# Fitting a nanobody to a helical surface on a Caulobacter domain

The surface this nanobody covered was mostly helical, rich in methionine, leucine and alanine, with polar side chains and a few loop residues mixed in. It belonged to a Caulobacter protein annotated as containing a light-independent protochlorophyllide reductase subunit B-like C-terminal domain.

Target sequence, possibly a single domain: MVETPKPLDEVDWAEAAEHLVGMFPGASLGQVVARAEAAAVTLDQMGMTREAESMRRAAAYVRRHRMN

Starting nanobody: EVQLVESGGGLVQAGGSLRLSCAASGFTISDQAIGWYRQAPGKQRVVVASILSSGRTNYANSVKGRFTISRDNAKNTVYLQMNSLKPEDTAVYYCARAVRENFVYFFSWGQGTQVTVSS

A model of the two together, with the target as the first chain:
């Protein structure tokens, strides 16, 4: 059996972004994005490339839709 | 409260061995991806080894064959066995866990433990 994660195009990124912001109360949206992008680098280093892409997409959603 | 506490660092001569411990509290270590990272002075923090919840391991090329990551679920602890140490292994070693919530990942980091390898 092949383990196939949920396609990232099917994820509700608005909901994911809301959770991301909510995990850092008191942080600015810029700080949240910076932390998410740093986490993506760390995930890539662990060999968790799909997870790193997930973080990048959540951060991108915040940048595009919550910051402007 | 979630905590990771590193221990086992110290000064060792080249060719020697050390075992680092990462003791976890506030979560079950077998459910998480755990990584060891190191940061030498003036350098960025880089991955050394990781162990996934599945038990799959990953190593940086510079440590393959010399370092072994392992997990003791009964002690809720992850280890890094470091053999054949070289001066270039000198760094602060951190453990971290990756936590997933709704496709968002967070890291909890330990305080770090210093490893110094003398020539």
């Amino acid at each position: 059996m092949v383990e196939t994660p949920k396609p990232l195009d099917e994820v509700d990124w608005a909901e994911a972004a809301e959770h991301l912001v909510g995990m850092f109360p008191g942080a600015s949206l810029g700080q949240v994005v910076a932390r998410a992008e740093a986490a993506a680098v760390t995930l890539d280093q662990m060999g968790m490339t799909r997870e790193a892409e997930s973080m990048r997409r959540a951060a991108a959603y915040v940048r595009r839709h919550r910051m402007n | 409260e979630v905590q990771l506490v590193e221990s086992g660092g110290g000064l060792v001569q080249a060719g020697g061995s050390l075992r680092l411990s990462c003791a976890a509290s506030g979560f079950t270590i077998s459910d998480q991806a755990i990584g060891w990272y190191r940061q030498a002075p003036g350098k960025q923090r880089v991955v050394v080894a990781s162990i996934l919840s599945s038990g799959r391991t990953n190593y940086a090329n510079s440590v393959k064959g010399r370092f072994t990551i392992s997990r003791d679920n009964a002690k809720n602890t992850v280890y890094l066995q470091m053999n054949s140490l070289k001066p270039e292994d000198t760094a602060v070693y951190y453990c971290a866990r990756a936590v997933r919530e709704n496709f968002v990942y967070f890291f909890s980091w330990g305080q770090g433990t210093q490893v110094t390898v003398s020539s």

The structures were computed, so every effect on binding is a prediction, not a measurement. Numbering is sequential along each chain. Each trial began from the best design so far, the incumbent, and its substitutions were kept only where stated.

## CDR3 against the helices

Trial 1, F106S with F107L, scored about level with the starting design. Binder Phe106 had rested on target Met23, and binder Phe107 on target Ala39, Thr42, Leu43 and Met46. The serine only grazed Met23 and the leucine Thr42, suggesting that neither ring was indispensable.

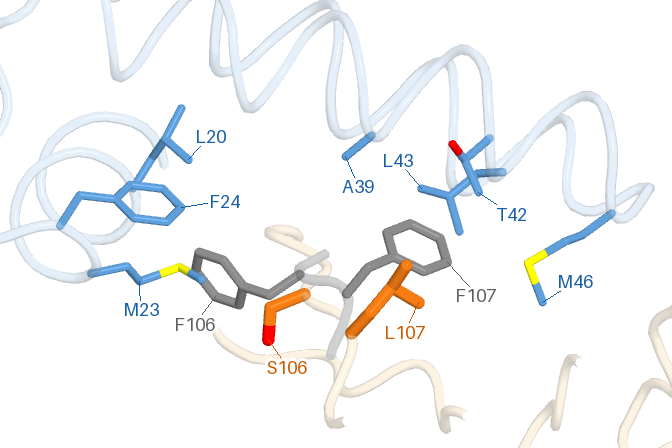
F106S and F107L, with old side chains gray, new ones orange, and target residues including Met23 and Thr42 blue. Here and below, any dashes link polar atoms that lie close in one sampled model; the text follows the consensus of the predictions, so the two can differ.

Trial 2 combined Y105H and F106W and scored below the incumbent. Binder Tyr105 had lain against target Leu43, Glu51 and Met55. Histidine offers that patch less nonpolar surface, while tryptophan adds bulk by target Met23. Either might have mattered, but the variant could not be placed reliably.

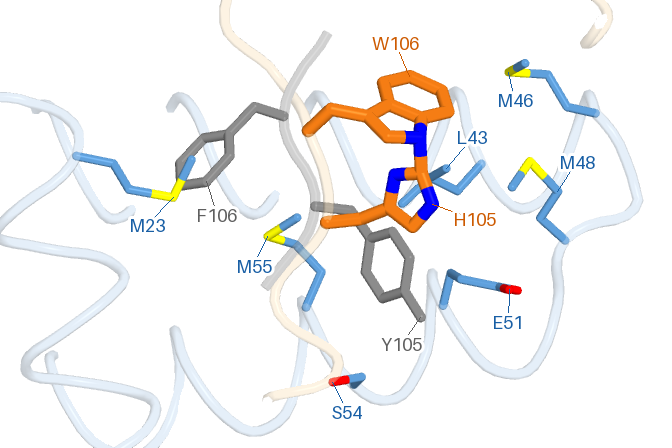
Y105H and F106W, shown with target Met23, Leu43, Glu51 and Met55.

Trial 3, F103L plus Y105F, was predicted to bind more weakly. Binder Phe103 had contacted target Lys6, Val11 and Trp13, with its backbone hydrogen-bonded to target Ser54. Losing that ring or the hydroxyl of binder Tyr105 may have been costly; the new contacts were uncertain.

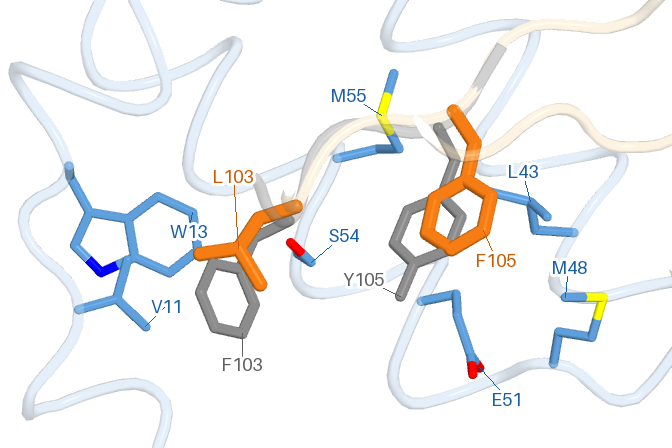
F103L and Y105F amid target Val11, Trp13, Glu51 and Met55.

## CDR1, CDR2 and CDR3 across the site

Trial 4 introduced G35D and N58D and scored below the incumbent. Binder Gly35 had brushed target Met46, and binder Asn58 had skimmed target Gln45, Met46 and Gly47. No dependable pose emerged, perhaps because carboxylates are poor partners for methionine and backbone carbonyls.

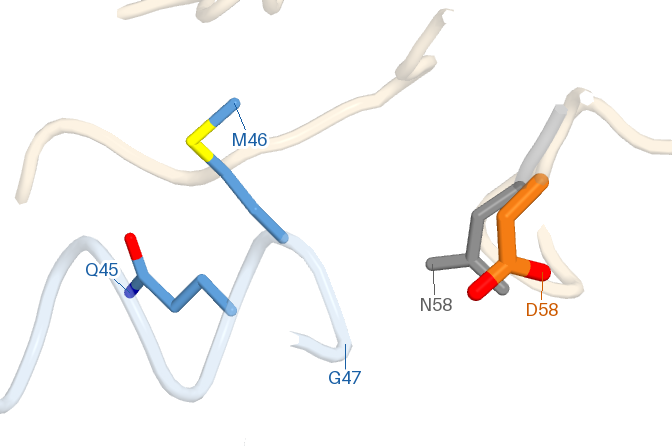
N58D, overlaid on the earlier design's pose, with target Gln45, Met46 and Gly47.

For trial 5, N102L with F107T, the prediction was weaker binding. Binder Asn102 had leaned on target His19, and threonine is a small, polar substitute for binder Phe107. Without a settled binding mode, neither substitution could be singled out.

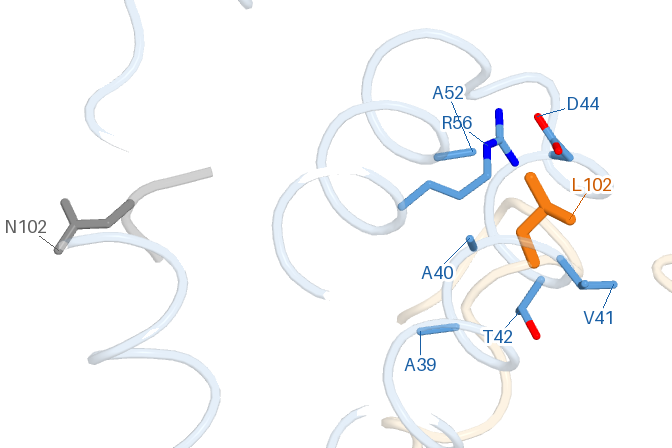
N102L, superimposed on the earlier design's pose, with target residues including Ala39, Thr42 and Asp44.

Trial 6 paired N58Y with Y105I and scored below the incumbent. It enlarged a lightly engaged CDR2 residue and put a branched side chain where a flat ring had met target Leu43 and Met55. A shape mismatch was plausible, though the variant's placement was unclear.

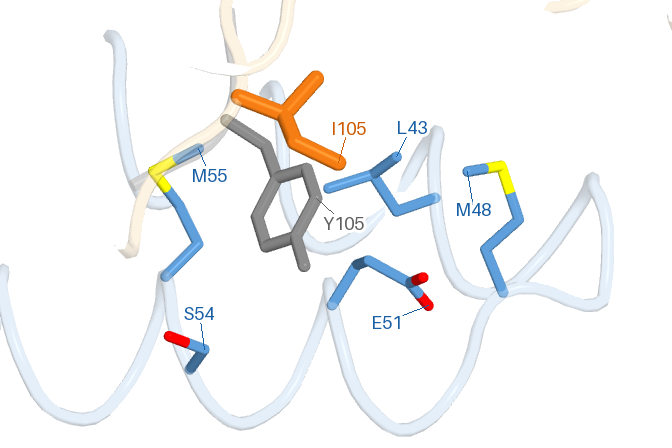
Y105I with target Leu43, Met48, Glu51 and Met55.

Trial 7, S50G and N102S, left predicted binding essentially unchanged. Binder Ser50 had touched target Met46 and hydrogen-bonded to its backbone; glycine kept no lasting contact. Binder Ser102 still met target His19. That hydrogen bond appeared dispensable here.

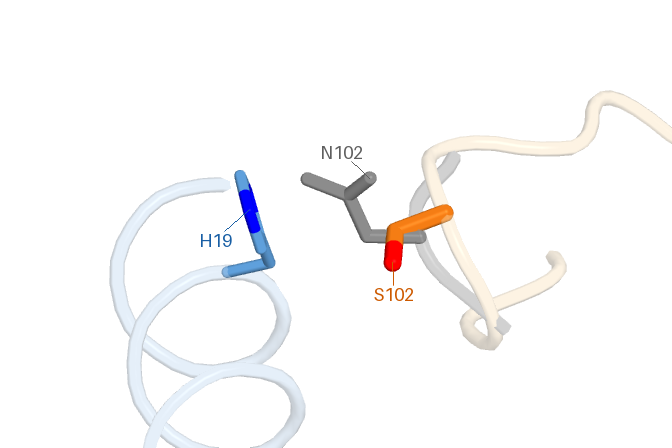
N102S beside target His19.

Trial 8, F103L with Y105L, was predicted to bind more weakly and gave no trustworthy pose. Both leucines preserved hydrophobic character, so the decline hinted that the surface around target Trp13 or Met55 preferred a broad ring.

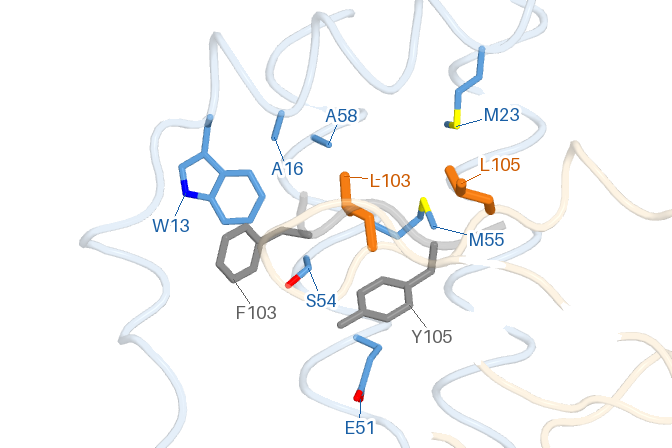
F103L and Y105L, with target Trp13, Ala16, Glu51 and Met55.

In trial 9, F103I and F107L scored below the incumbent, with their contacts unresolved. Because F107L had been tolerated in trial 1, suspicion fell on removing the binder's ring from target Val11 and Trp13, although F103I was not tested alone.

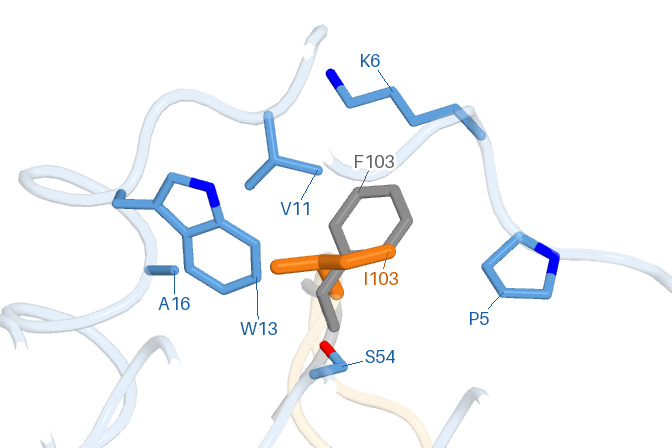
F103I with target Lys6, Val11, Trp13 and Ser54.

Trial 10, N58R plus Y105W, roughly tied with the incumbent. Binder Arg58 settled against target Gly47, and binder Trp105 kept the tyrosine's partners while adding target Met48. However, binder Phe103 lost its packing against target Lys6, Val11 and Trp13. The gains and losses may have cancelled.

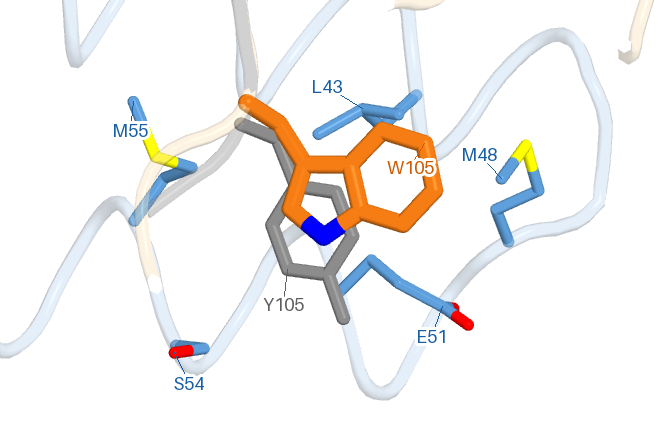
Y105W against target Leu43, Met48, Glu51 and Met55.

Trial 11 made S50N and F103L, and weaker binding was predicted. Asparagine might have crowded target Met46, but no reliable geometry was available to check. Every variant carrying F103L had now fared worse, again pointing toward the ring beside target Trp13.

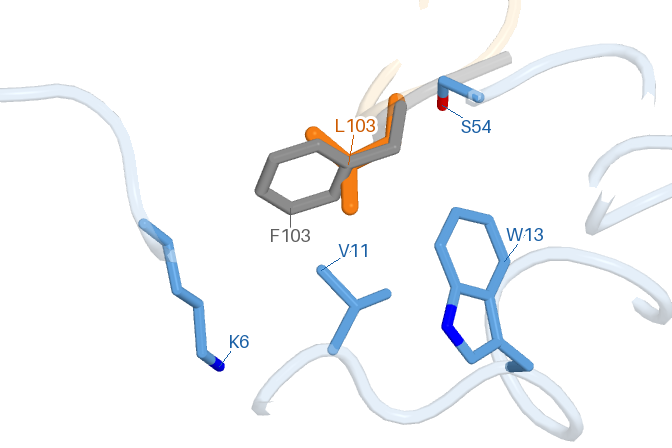
F103L with target Lys6, Val11, Trp13 and Ser54.

Trial 12, L52S with F107R, scored below the incumbent. Binder Leu52 had covered target Met48, and binder Phe107 had occupied a largely nonpolar patch. A small hydroxyl and a positive charge probably suited those sites poorly, though the pose remained undetermined.

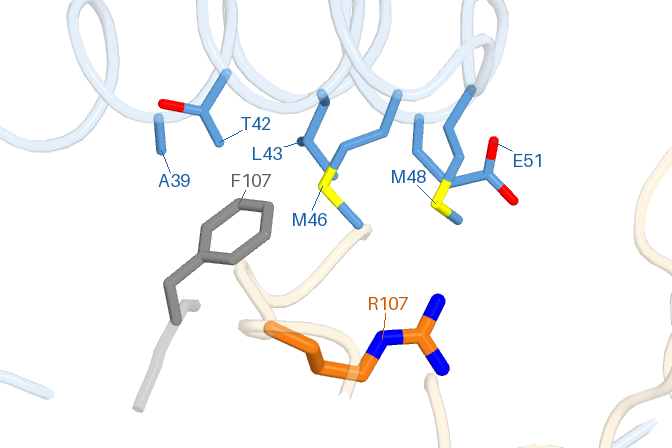
F107R with target Ala39, Thr42, Leu43 and Met46.

## The rim and the loop around target His19

Trial 13, Q32H with R100E, scored far above the incumbent and replaced it, so both substitutions were carried forward. Neither binder position held a persistent target contact before or after, leaving the gain unexplained by direct contacts. Altered loop conformation or charge balance was possible, and the credit belonged to the pair.

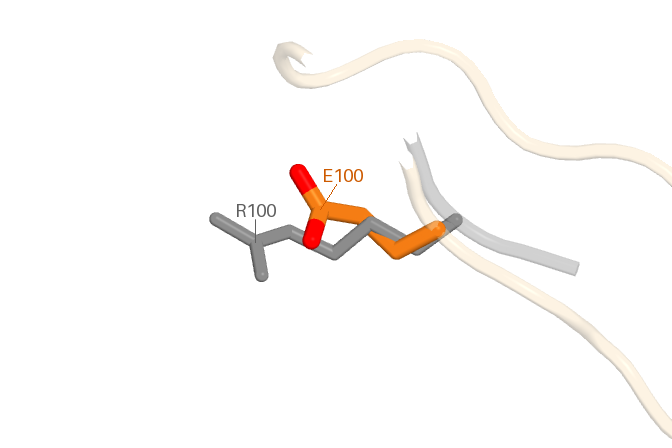
R100E, with no target residue near enough to be drawn.

Trial 14, L52T and N102H, scored far below the new incumbent. Threonine shortened the binder side chain that had covered target Met48, while histidine added bulk at the position facing target His19. Either could have disturbed the fit, which could no longer be modelled with confidence.

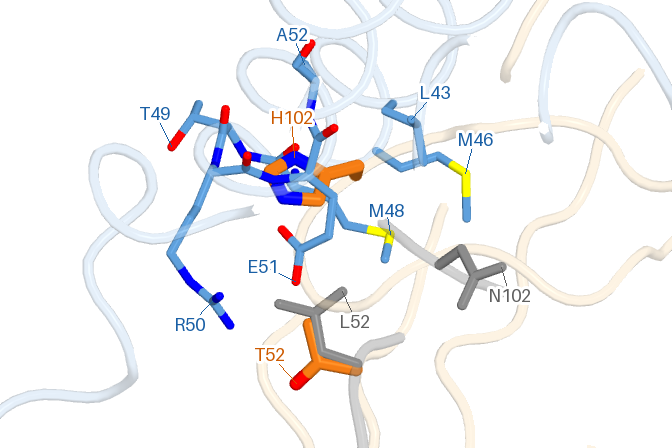
L52T and N102H, laid over the earlier design's pose, with target Met46, Met48 and Glu51.

With E101R and F103G, trial 15 was predicted to bind far more weakly. In the incumbent, binder Glu101 touched and hydrogen-bonded to target His19, while binder Phe103 lay against target Val11 and Trp13. Glycine removed that ring and probably loosened the loop; no clear pose was found.

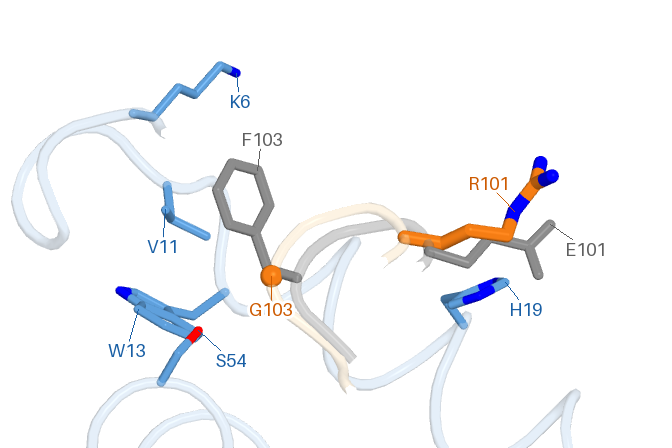
E101R and F103G, with target Val11, Trp13 and His19.

Trial 16 combined I34M with E101R and scored below the incumbent. Binder residue 34 only grazed target Met46 in either form. Binder Arg101 stayed against target His19 but lacked the glutamate's hydrogen bond, a possible cost that could not be separated from effects of I34M on the nanobody itself.

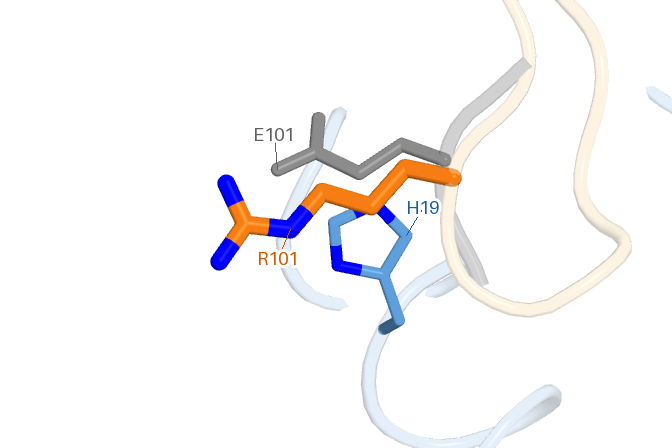
E101R next to target His19.

## The patch around target Leu43, Met46 and Met48

Trial 17, Y105R plus F107V, scored far below the incumbent. Both binder rings had contacted target Leu43, with the tyrosine also reaching target Glu51, Ser54 and Met55. The variant had no convincing placement, and a flexible cation and a short valine presumably could not replace so much aromatic surface.

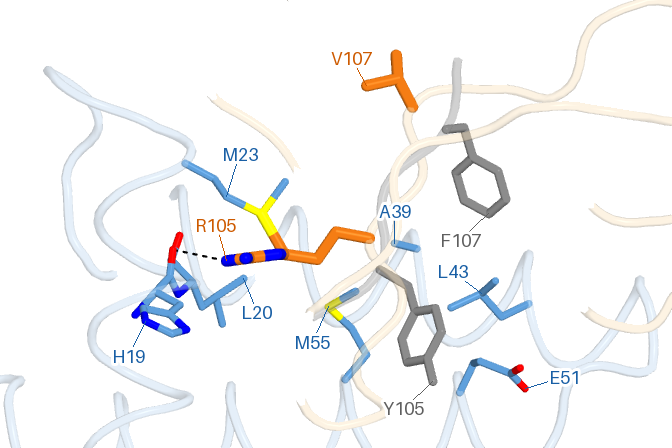
Y105R and F107V, with target Ala39, Leu43, Glu51 and Met55.

Trial 18, A33Y with S50A, was predicted to bind more weakly. Binder Tyr33 kept the alanine's contact with target Met48 and added packing and a hydrogen bond to target Glu51. Binder Ala50 still touched target Met46 but could not bond to its backbone. Since trial 7 had tolerated losing that bond, the tyrosine's bulk may have carried a cost despite its added contacts.

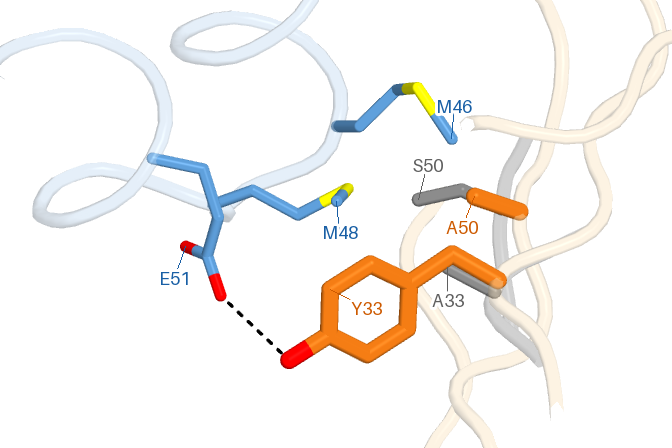
A33Y and S50A near target Met46, Met48 and Glu51.

Trial 19, A98T with E101R, was predicted to bind more tightly and became the incumbent. Binder Ala98 had sat against target Met48, whereas threonine lightly touched target Leu43, Met46 and Met48. Binder Arg101 again met target His19 without a hydrogen bond. Elsewhere, binder Val47 gained contact with target Thr42, while binder Ser50 lost its hydrogen bond and binder Phe107 its packing, both with target Met46. E101R had also appeared in losing variants, so a subtle repositioning by A98T was plausible but unproven.

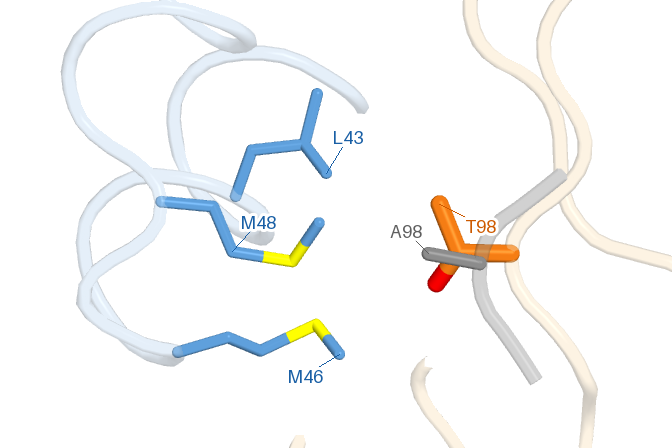
A98T among target Leu43, Met46 and Met48.

## The whole interface

The best design carried Q32H, A98T, R100E and E101R. It scored far above the start, and its interface was predicted with confidence.

Final nanobody: EVQLVESGGGLVQAGGSLRLSCAASGFTISDHAIGWYRQAPGKQRVVVASILSSGRTNYANSVKGRFTISRDNAKNTVYLQMNSLKPEDTAVYYCARTVERNFVYFFSWGQGTQVTVSS

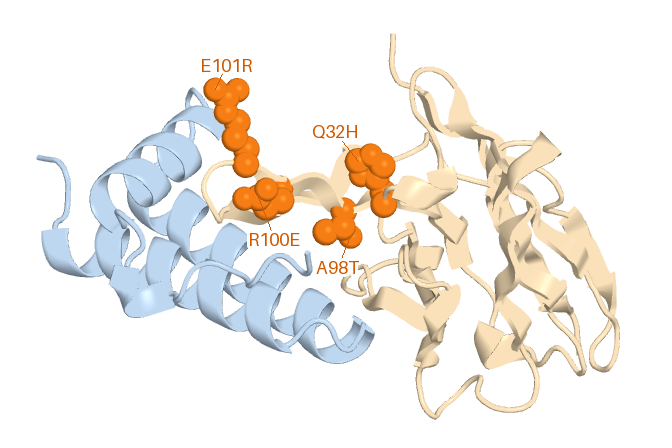
The final complex, with the target pale blue, the binder pale orange and side chains differing from the start as orange spheres.

The predictions favored a hydrophobic CDR3 spread over the helices: binder Phe103 against target Val11 and Trp13, the unvaried binder Val104 against target Ala16, Leu20 and Met55, and tyrosine or tryptophan at binder position 105 over target Leu43 and Met55. Binder Ala33 and Leu52 supplied nonpolar cover for target Met48, while framework Tyr37 and Val47 met target Thr42.

There was more latitude at binder positions 50, 102, 106 and 107, each of which accepted a smaller residue in one pairing. The largest predicted gain came from binder His32 and Glu100 together, so positions outside the contact surface deserved attention too.

Because substitutions came in pairs, the cautions remain inferences. The predictions favored keeping the binder's rings at 103 and 105, and avoiding arginine or threonine at 107, small polar residues at 52, and aspartates at 35 and 58 together.